Fitting a nanobody to a helical surface of NAD(P)H-hydrate epimerase

A surface that mixes charged and oily side chains poses a chemical problem: a binder must cover the nonpolar parts without stripping water from charges and leaving them unpaired. This site on the NAD(P)H-hydrate epimerase of Anaerococcus prevotii is such a surface, with glutamates and arginines set among hydrophobic residues. All structures and binding outcomes here were computed, not measured.

Target sequence: MLVVDSKTMKKIDQYAIDVLKVPSICLVERAALAVIKNINLEKRTSFAIVVGVGNNGADGLAIARNLLAMGKYVEIYIVGDLTKQSQDFKLNLDSCKRLTDKIFEPKSIEDLAIMERNLEEVSTIIDAIFGTGLNRTVGGMQSYMISLINRTMKYTISVDIPSGLDGDSGRNWGEVVDSDLIISMQIMKRGVYEKSHFKDKCIVEDIGIPQKAIRAIL

Starting nanobody: QVQLVESGGGLVQPGGSLRLSCAASGFSFTDGRIKGMGWFRQAPGQGLEAVAAILLKSGKTYYADSVKGRFTISRDNSKNTLYLQMNSLRAEDTAVYYCAASKLLIIMFPEAVDYWGQGTLVTVSS

This is the structural model for those sequences.
């Protein structure tokens, strides 16, 4: 089984995009479809998608857009500074805004109380707050949202890596999303591999990164 | 009129044990009004630190890393009482311990606490 650290995965991604000219939005779409492929949509019809403003959040918004297109009930919760949103995030957010009014940016404990009530009414949470770039202790609103996700005890799918987990060491950076399923993009991350209970819940999906990019970097 | 009254604090030697109790009134642990309860502590000159929490419906518990494996939070619904069993006590556990209750699931943050007890002093000293 192939396993990579965050630095190596970033190089593989960058090679695919810059050298092999795979458009990043195509990788985001493939990642979203890979997550949805692993959802029992006959059973799970209502979703809360919790996103940070980077590339992992862009995958989360693409998941939301696709679920909305299928007629599923979707709520979107954004945490982070929108002035730092990635380009792929912005593209998918703009589309989601045209598909639903249920896009929220909790900023207070009162907002979290509302989110808590809303989460009780969905069957599935999609965790897309942090990916492999996490290298510091999680605080503030991100920490509150990770805690809220865990305390609802709802079925939770993490995009790429459980938010709060170090992508390399598998150490906790504060509280970590207690995922029921992890969909890792292209290659399993070392931080997931190092934790047996996460490793056992992890499915690795092909998102269209060419083998040429993987061979060039590994 | 929610009230939380702590008891069981005192002086104990390092390595010893204490059990804190928090008697709750003005709500029932089973009526759904309060979703989480927990213990916070404040050492002299320090901020509040979350110690442990329990969700009243599910019974799921959470612990600060500094106390995990040594402290156990529990409750008795019939007595409307929350407990903290503190084993293998260390000098750094010396603090005023506060019982806390929240209408929200995110009890481990002091900003989410709706009701506080008066506190009980725990001193761990030779």
């Amino acid at each position: 089984m192939l396993v990579v650290d965050s630095k190596t995965m970033k190089k593989i991604d960058q090679y695919a995009i810059d050298v092999l000219k795979v458009p990043s939005i195509c990788l985001v779409e493939r990642a979203a479809l890979a997550v949805i492929k692993n959802i029992n949509l006959e059973k799970r019809t209502s979703f809360a998608i919790v996103v940070g403003v980077g590339n992992n959040g862009a995958d989360g918004l693409a998941i939301a857009r696709n679920l909305l297109a299928m007629g599923k009930y979707v709520e979107i919760y954004i945490v982070g500074d929108l002035t730092k949103q990635s380009q792929d995030f912005k593209l998918n957010l703009d589309s989601c805004k045209r598909l639903t009014d249920k896009i929220f940016e909790p900023k207070s404990i009162e907002d979290l109380a509302i989110m808590e009530r809303n989460l009780e009414e969905v069957s599935t949470i999609i965790d897309a707050i942090f990916g492999t770039g996490l290298n510091r202790t999680v605080g503030g609103m991100q920490s509150y949202m990770i805690s809220l996700i865990n305390r609802t005890m709802k079925y939770t799918i993490s995009v790429d890596i459980p938010s709060g987990l170090d992508g390399d060491s598998g150490r906790n950076w504060g509280e970590v999303v207690d995922s029921d399923l992890i969909i890792s993009m292209q290659i399993m991350k070392r931080g997931v591999y190092e934790k047996s209970h996460f490793k056992d819940k992890c499915i690795v999906e092909d998102i269209g990164i060419p083998q040429k990019a993987i061979r060039a970097i590994l | 009129q929610v009230q939380l009254v702590e008891s069981g604090g005192g002086l104990v030697q390092p390595g010893g044990s204490l059990r804190l109790s928090c008697a709750a009134s003005g709500f029932s642990f089973t009526d759904g009004r309060i979703k989480g309860m927990g213990w916070f502590r404040q050492a002299p000159g320090q901020g509040l630190e979350a110690v442990a929490a329990i969700l009243l419906k599910s019974g799921k518990t959470y612990y600060a890393d500094s106390v995990k494996g040594r402290f156990t939070i529990s409750r008795d619904n019939s007595k409307n009482t929350l407990y903290l069993q503190m084993n293998s006590l260390r000098a750094e556990d010396t603090a005023v311990y506060y019982c806390a209750a929240s209408k929200l699931l995110i009890i481990m943050f002091p900003e989410a606490v709706d009701y506080w007890g008066q506190g009980t002093l725990v001193t761990v000293s030779s």

Numbering is sequential along each chain, not by an antibody scheme. The starting nanobody bound in the model mainly through CDR3, while its CDR1 Lys35 paired with target Glu116 and its CDR2 Leu55 and Tyr62 rested against target Arg151.

Round 1, Lys35Ala + Phe109Trp, underperformed the starting design in silico. Lys35 had supplied a salt bridge, and Phe109 had lain against target Tyr144 and Ser147. The variant could not be placed reliably, so either the lost charge or the larger ring may have been responsible.

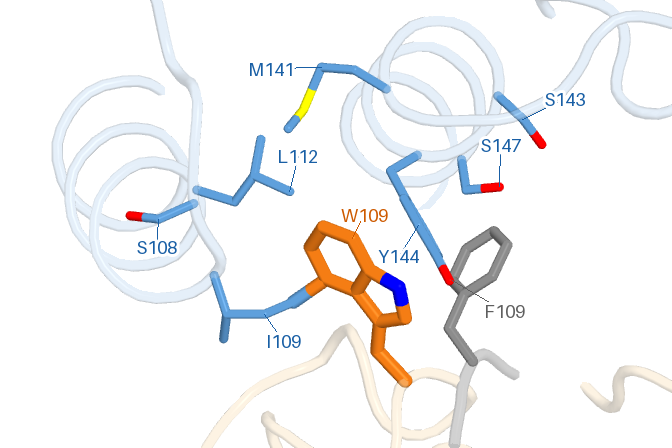
Phe109Trp, with the old side chain gray, the new one orange, and target residues including Tyr144 and Ser147 blue. Each close-up shows one of several predicted models, with close polar atoms joined by dashes; the text counts only contacts that most of the models share.

In round 2, Leu105Asp + Glu111Met lowered predicted affinity. Leu105 had nestled among target Glu116, Arg151 and Thr152, while Glu111 had hydrogen-bonded to target Tyr144. No dependable pose emerged, but an aspartate near Glu116 would plausibly replace hydrophobic contact with repulsion.

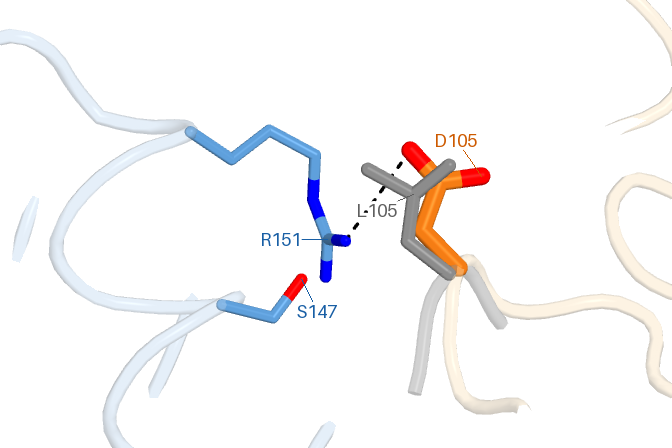
Leu105Asp with target Ser147 and Arg151, the old binder overlaid on the new pose.

Round 3 introduced Lys35Arg + Glu111Val, which outperformed the start in silico and became the current lead. Where lysine had paired with target Glu116 alone, arginine's broad guanidinium group also reached Glu120. Val111 gave up the hydrogen bond to target Tyr144 and instead sat against that residue and target Ile109, a natural setting for a nonpolar side chain. Either edit could have brought the gain.

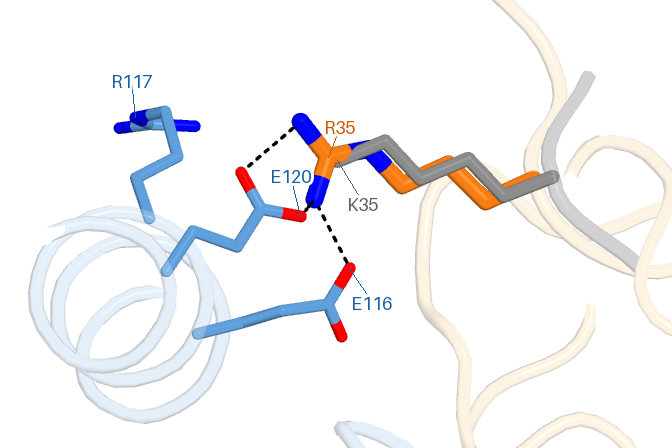
Lys35Arg with target Glu116, Arg117 and Glu120.

Arg35Tyr + Leu104Phe, in round 4, gave a far poorer predicted binder with no trustworthy pose. Tyrosine could not reproduce arginine's salt bridges, and phenylalanine may have been too bulky where Leu104 had met target Ala113 and Glu116.

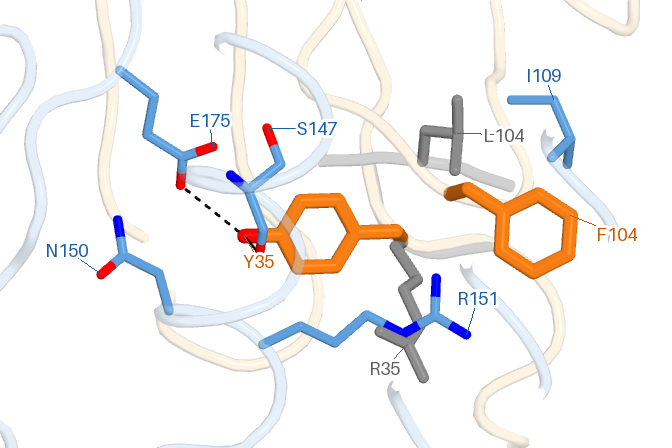
Arg35Tyr + Leu104Phe with target Ile109, Ser147 and Arg151, the old binder overlaid on the new pose.

Round 5, Thr30Ser + Lys103Arg, left predicted affinity about the same and was not kept. Binder position 30 made no lasting target contact in either form, and both lysine and arginine at 103 only grazed target Glu116.

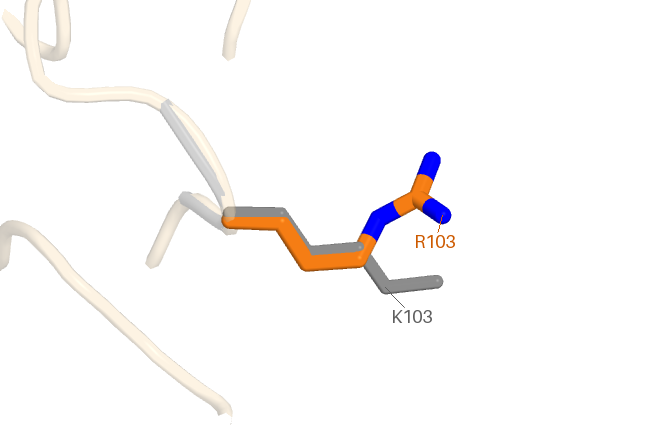
Lys103Arg, with no target residue near enough to draw.

In round 6, Leu105Gln + Met108Thr was predicted to diminish binding greatly. Leu105 had been closely engaged, including a backbone hydrogen bond to target Glu116, whereas Met108 had only brushed target Arg151. A polar side chain at 105 was therefore the likelier problem, although the variant's placement was too uncertain to confirm it.

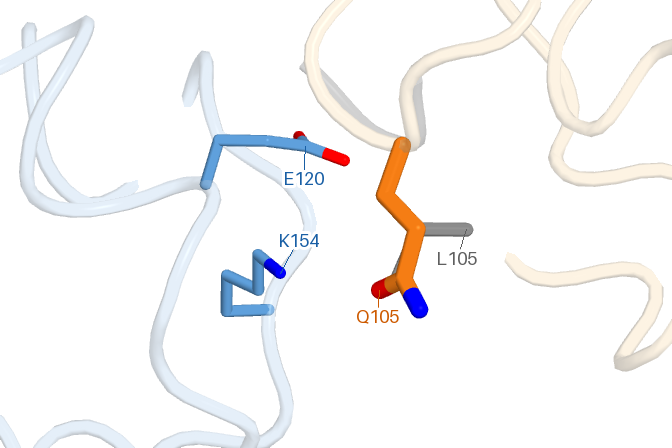
Leu105Gln with target Glu120 and Lys154, the old binder overlaid on the new pose.

Round 7, Arg33Asp + Arg35Lys, underperformed the current lead in silico. Neither residue at binder position 33 held a steady contact, while Lys35 kept the bridge to target Glu116 but lost Glu120. CDR3 contacts also shifted: Leu104 replaced Val111 against target Ile109, and Phe109 left target Ser143. The result was consistent with a benefit from engaging both glutamates.

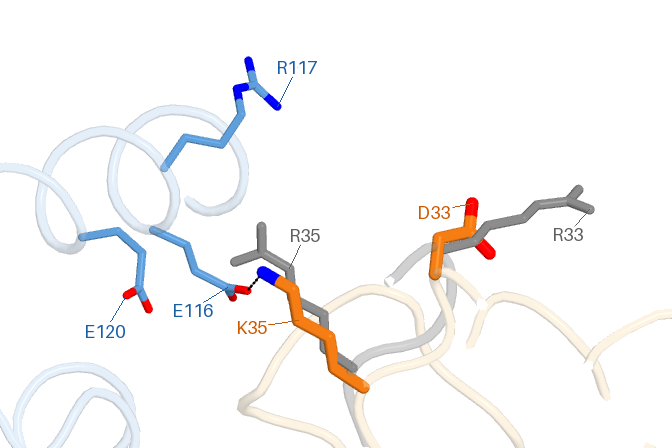
Arg33Asp + Arg35Lys with target Glu116, Arg117 and Glu120.

With Phe109Tyr + Val111Glu in round 8, predicted affinity was lower. Tyr109 added hydrogen bonds to target Ser147 and the Ser143 backbone, and gains elsewhere included a salt bridge from binder Lys60 to target Asp178. Glu111, however, lost valine's contact with target Tyr144. The new bonds may not have repaid the cost of taking polar groups out of water, a reminder that added contacts need not improve a design.

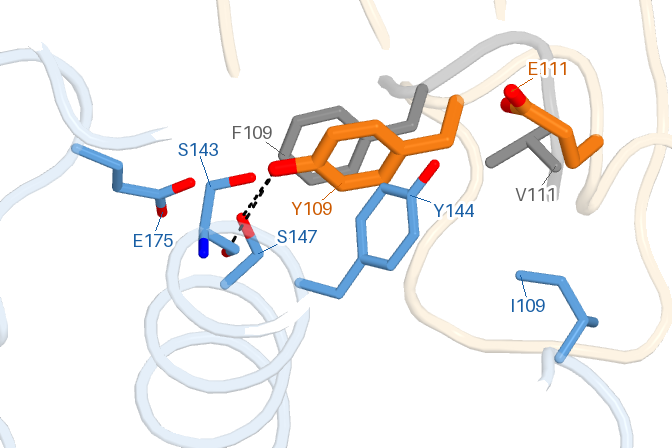
Phe109Tyr + Val111Glu with target Ile109, Ser143, Tyr144 and Ser147.

Round 9 tested Lys103Arg + Phe109Leu, a far poorer predicted binder that found no convincing pose. Because Lys103Arg had appeared harmless in round 5, suspicion fell on Phe109Leu. Leucine is hydrophobic but lacks the flat ring that had spread across target Ser143, Tyr144 and Ser147.

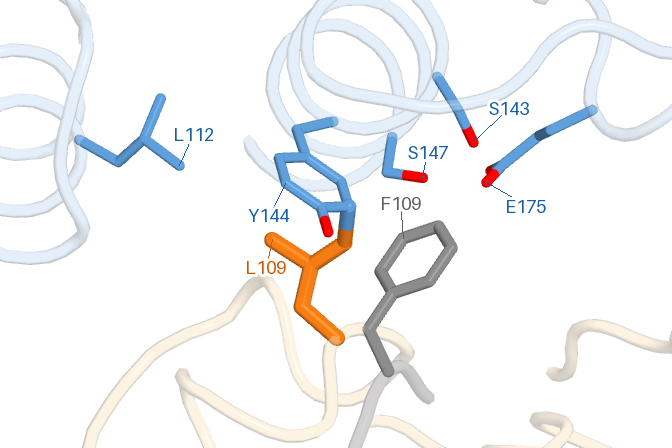
Phe109Leu with target Leu112, Ser143, Tyr144 and Ser147.

In round 10, Arg35Pro + Phe109His underperformed by a wide margin in silico. Proline removed the charge facing the target glutamates and would constrain the backbone, while histidine offered a smaller, more polar ring. These possible costs could not be separated, and the modelled complex was unreliable.

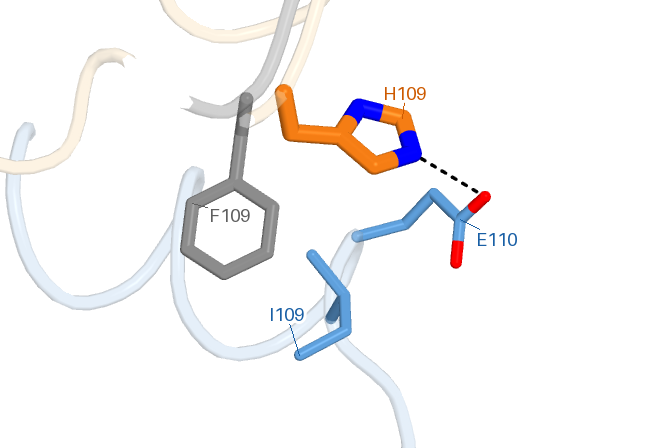
Phe109His with target Ile109 and Glu110, the old binder overlaid on the new pose.

Round 11, Lys103Arg + Leu105Ile, was predicted to boost binding and became the current lead. Arg103 now formed a salt bridge with target Glu110. Ile105 retained leucine's contacts and backbone hydrogen bond while also reaching target Leu148, suggesting that its different branching suited the hydrophobic surface. Arg103 had brought no gain in round 5, which pointed to Ile105 or to the combination.

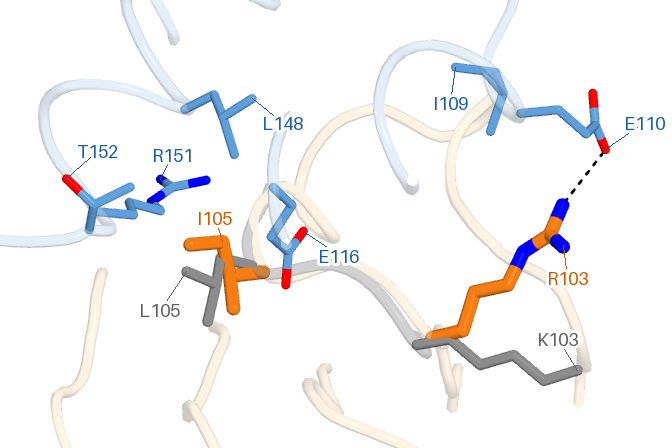
Lys103Arg + Leu105Ile with target Glu110, Glu116, Leu148, Arg151 and Thr152.

Ser58Arg + Met108Phe gave slightly higher predicted affinity in round 12, and both edits were carried forward. Ser58 in CDR2 had lacked a stable partner, whereas the longer arginine leaned on target Met153. Phe108 made no persistent contact, giving up methionine's light touch on target Arg151. The new contact may explain the small gain, though neither edit was tested alone.

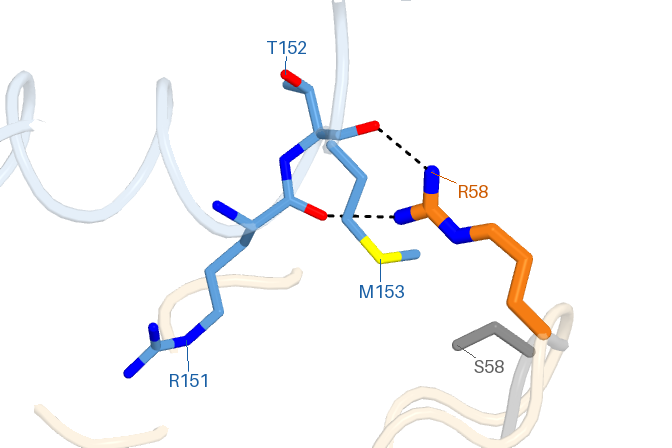
Ser58Arg with target Arg151, Thr152 and Met153.

Round 13, Lys60Val + Leu104Arg, was predicted to diminish binding sharply, and the pose became uncertain. Lys60 had held no steady contact, but Leu104 had fitted against target Ala113 and Glu116. Despite the nearby acid, this spot may prefer a medium-sized nonpolar residue, which would also fit the phenylalanine result in round 4.

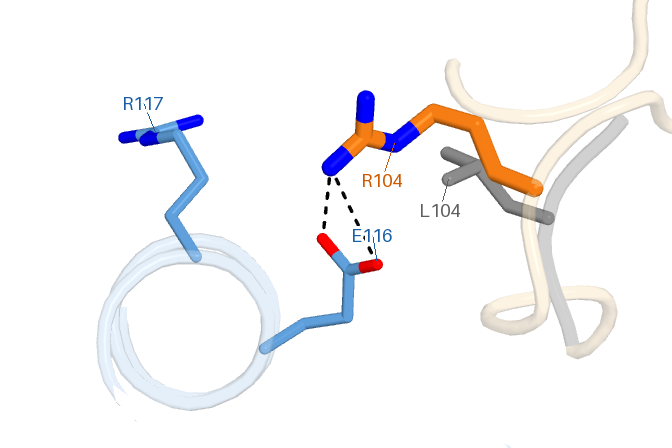
Leu104Arg with target Glu116 and Arg117, the old binder overlaid on the new pose.

In round 14, Arg33Asp + Asp114Ser roughly matched the current lead in silico and was not adopted. Asp33 just skimmed target Arg117, and binder position 114 remained unengaged. The bridge from Arg103 to target Glu110 disappeared without evident cost, suggesting that it contributed little. Tolerance of Asp33 also made Arg35Lys the likelier cause of the decline in round 7.

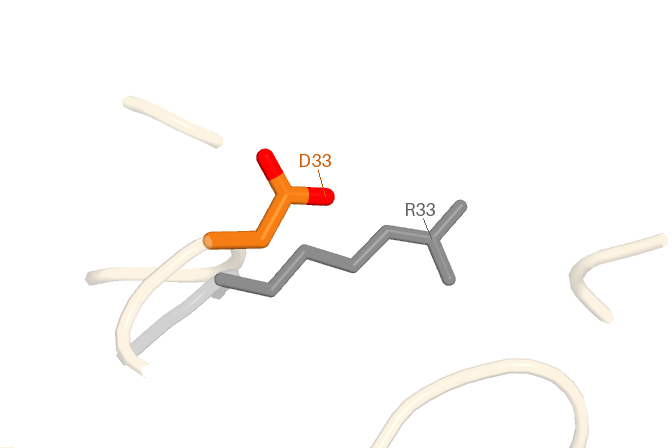
Arg33Asp, with no target residue near enough to draw.

Round 15, Arg58Asn + Ile105Asn, yielded much lower predicted affinity and no reliable placement. The edits removed the side chains that had reached target Met153 and Leu148. As with aspartate and glutamine, a polar residue at binder position 105 probably could not replace the hydrophobic fit.

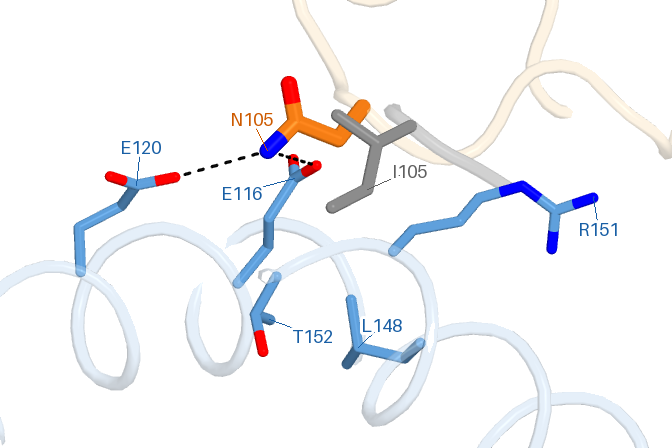
Ile105Asn with target Glu116, Leu148, Arg151 and Thr152.

The best design was the lead from round 12, carrying Lys35Arg + Ser58Arg + Lys103Arg + Leu105Ile + Met108Phe + Glu111Val. It was a far better predicted binder than the start, with an interface modelled at moderate confidence.

Final nanobody: QVQLVESGGGLVQPGGSLRLSCAASGFSFTDGRIRGMGWFRQAPGQGLEAVAAILLKRGKTYYADSVKGRFTISRDNSKNTLYLQMNSLRAEDTAVYYCAASRLIIIFFPVAVDYWGQGTLVTVSS

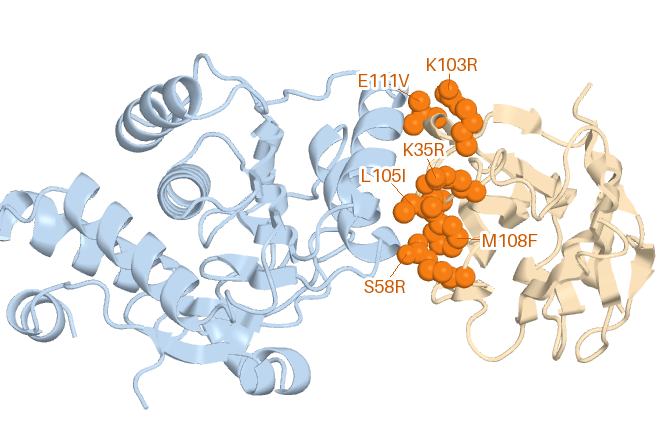
The whole final complex, with the target pale blue, the binder pale orange, and side chains that differ from the start as orange spheres.

For this target, the predictions favored a largely hydrophobic CDR3 contact surface supported by a well-placed positive charge. On the binder, that meant Leu104 against target Ala113, Ile105 and Ile106 around target Leu148, and Phe109 and Val111 against target Tyr144. Arginine was preferred at binder position 35, where it spanned target Glu116 and Glu120 despite the like charge of neighboring Arg117. In CDR2, Leu55 and Tyr62 covered target Arg151, while binder Arg58 and Arg103 appeared to play smaller parts.

The predictions disfavored designs that lost the charge at binder position 35, enlarged 104, made 105 polar, restored the acid at 111, or replaced Phe109, even with another aromatic residue. Because the edits came in pairs, these preferences are inferences, best supported at 35, 105 and 109, where several substitutions pointed the same way.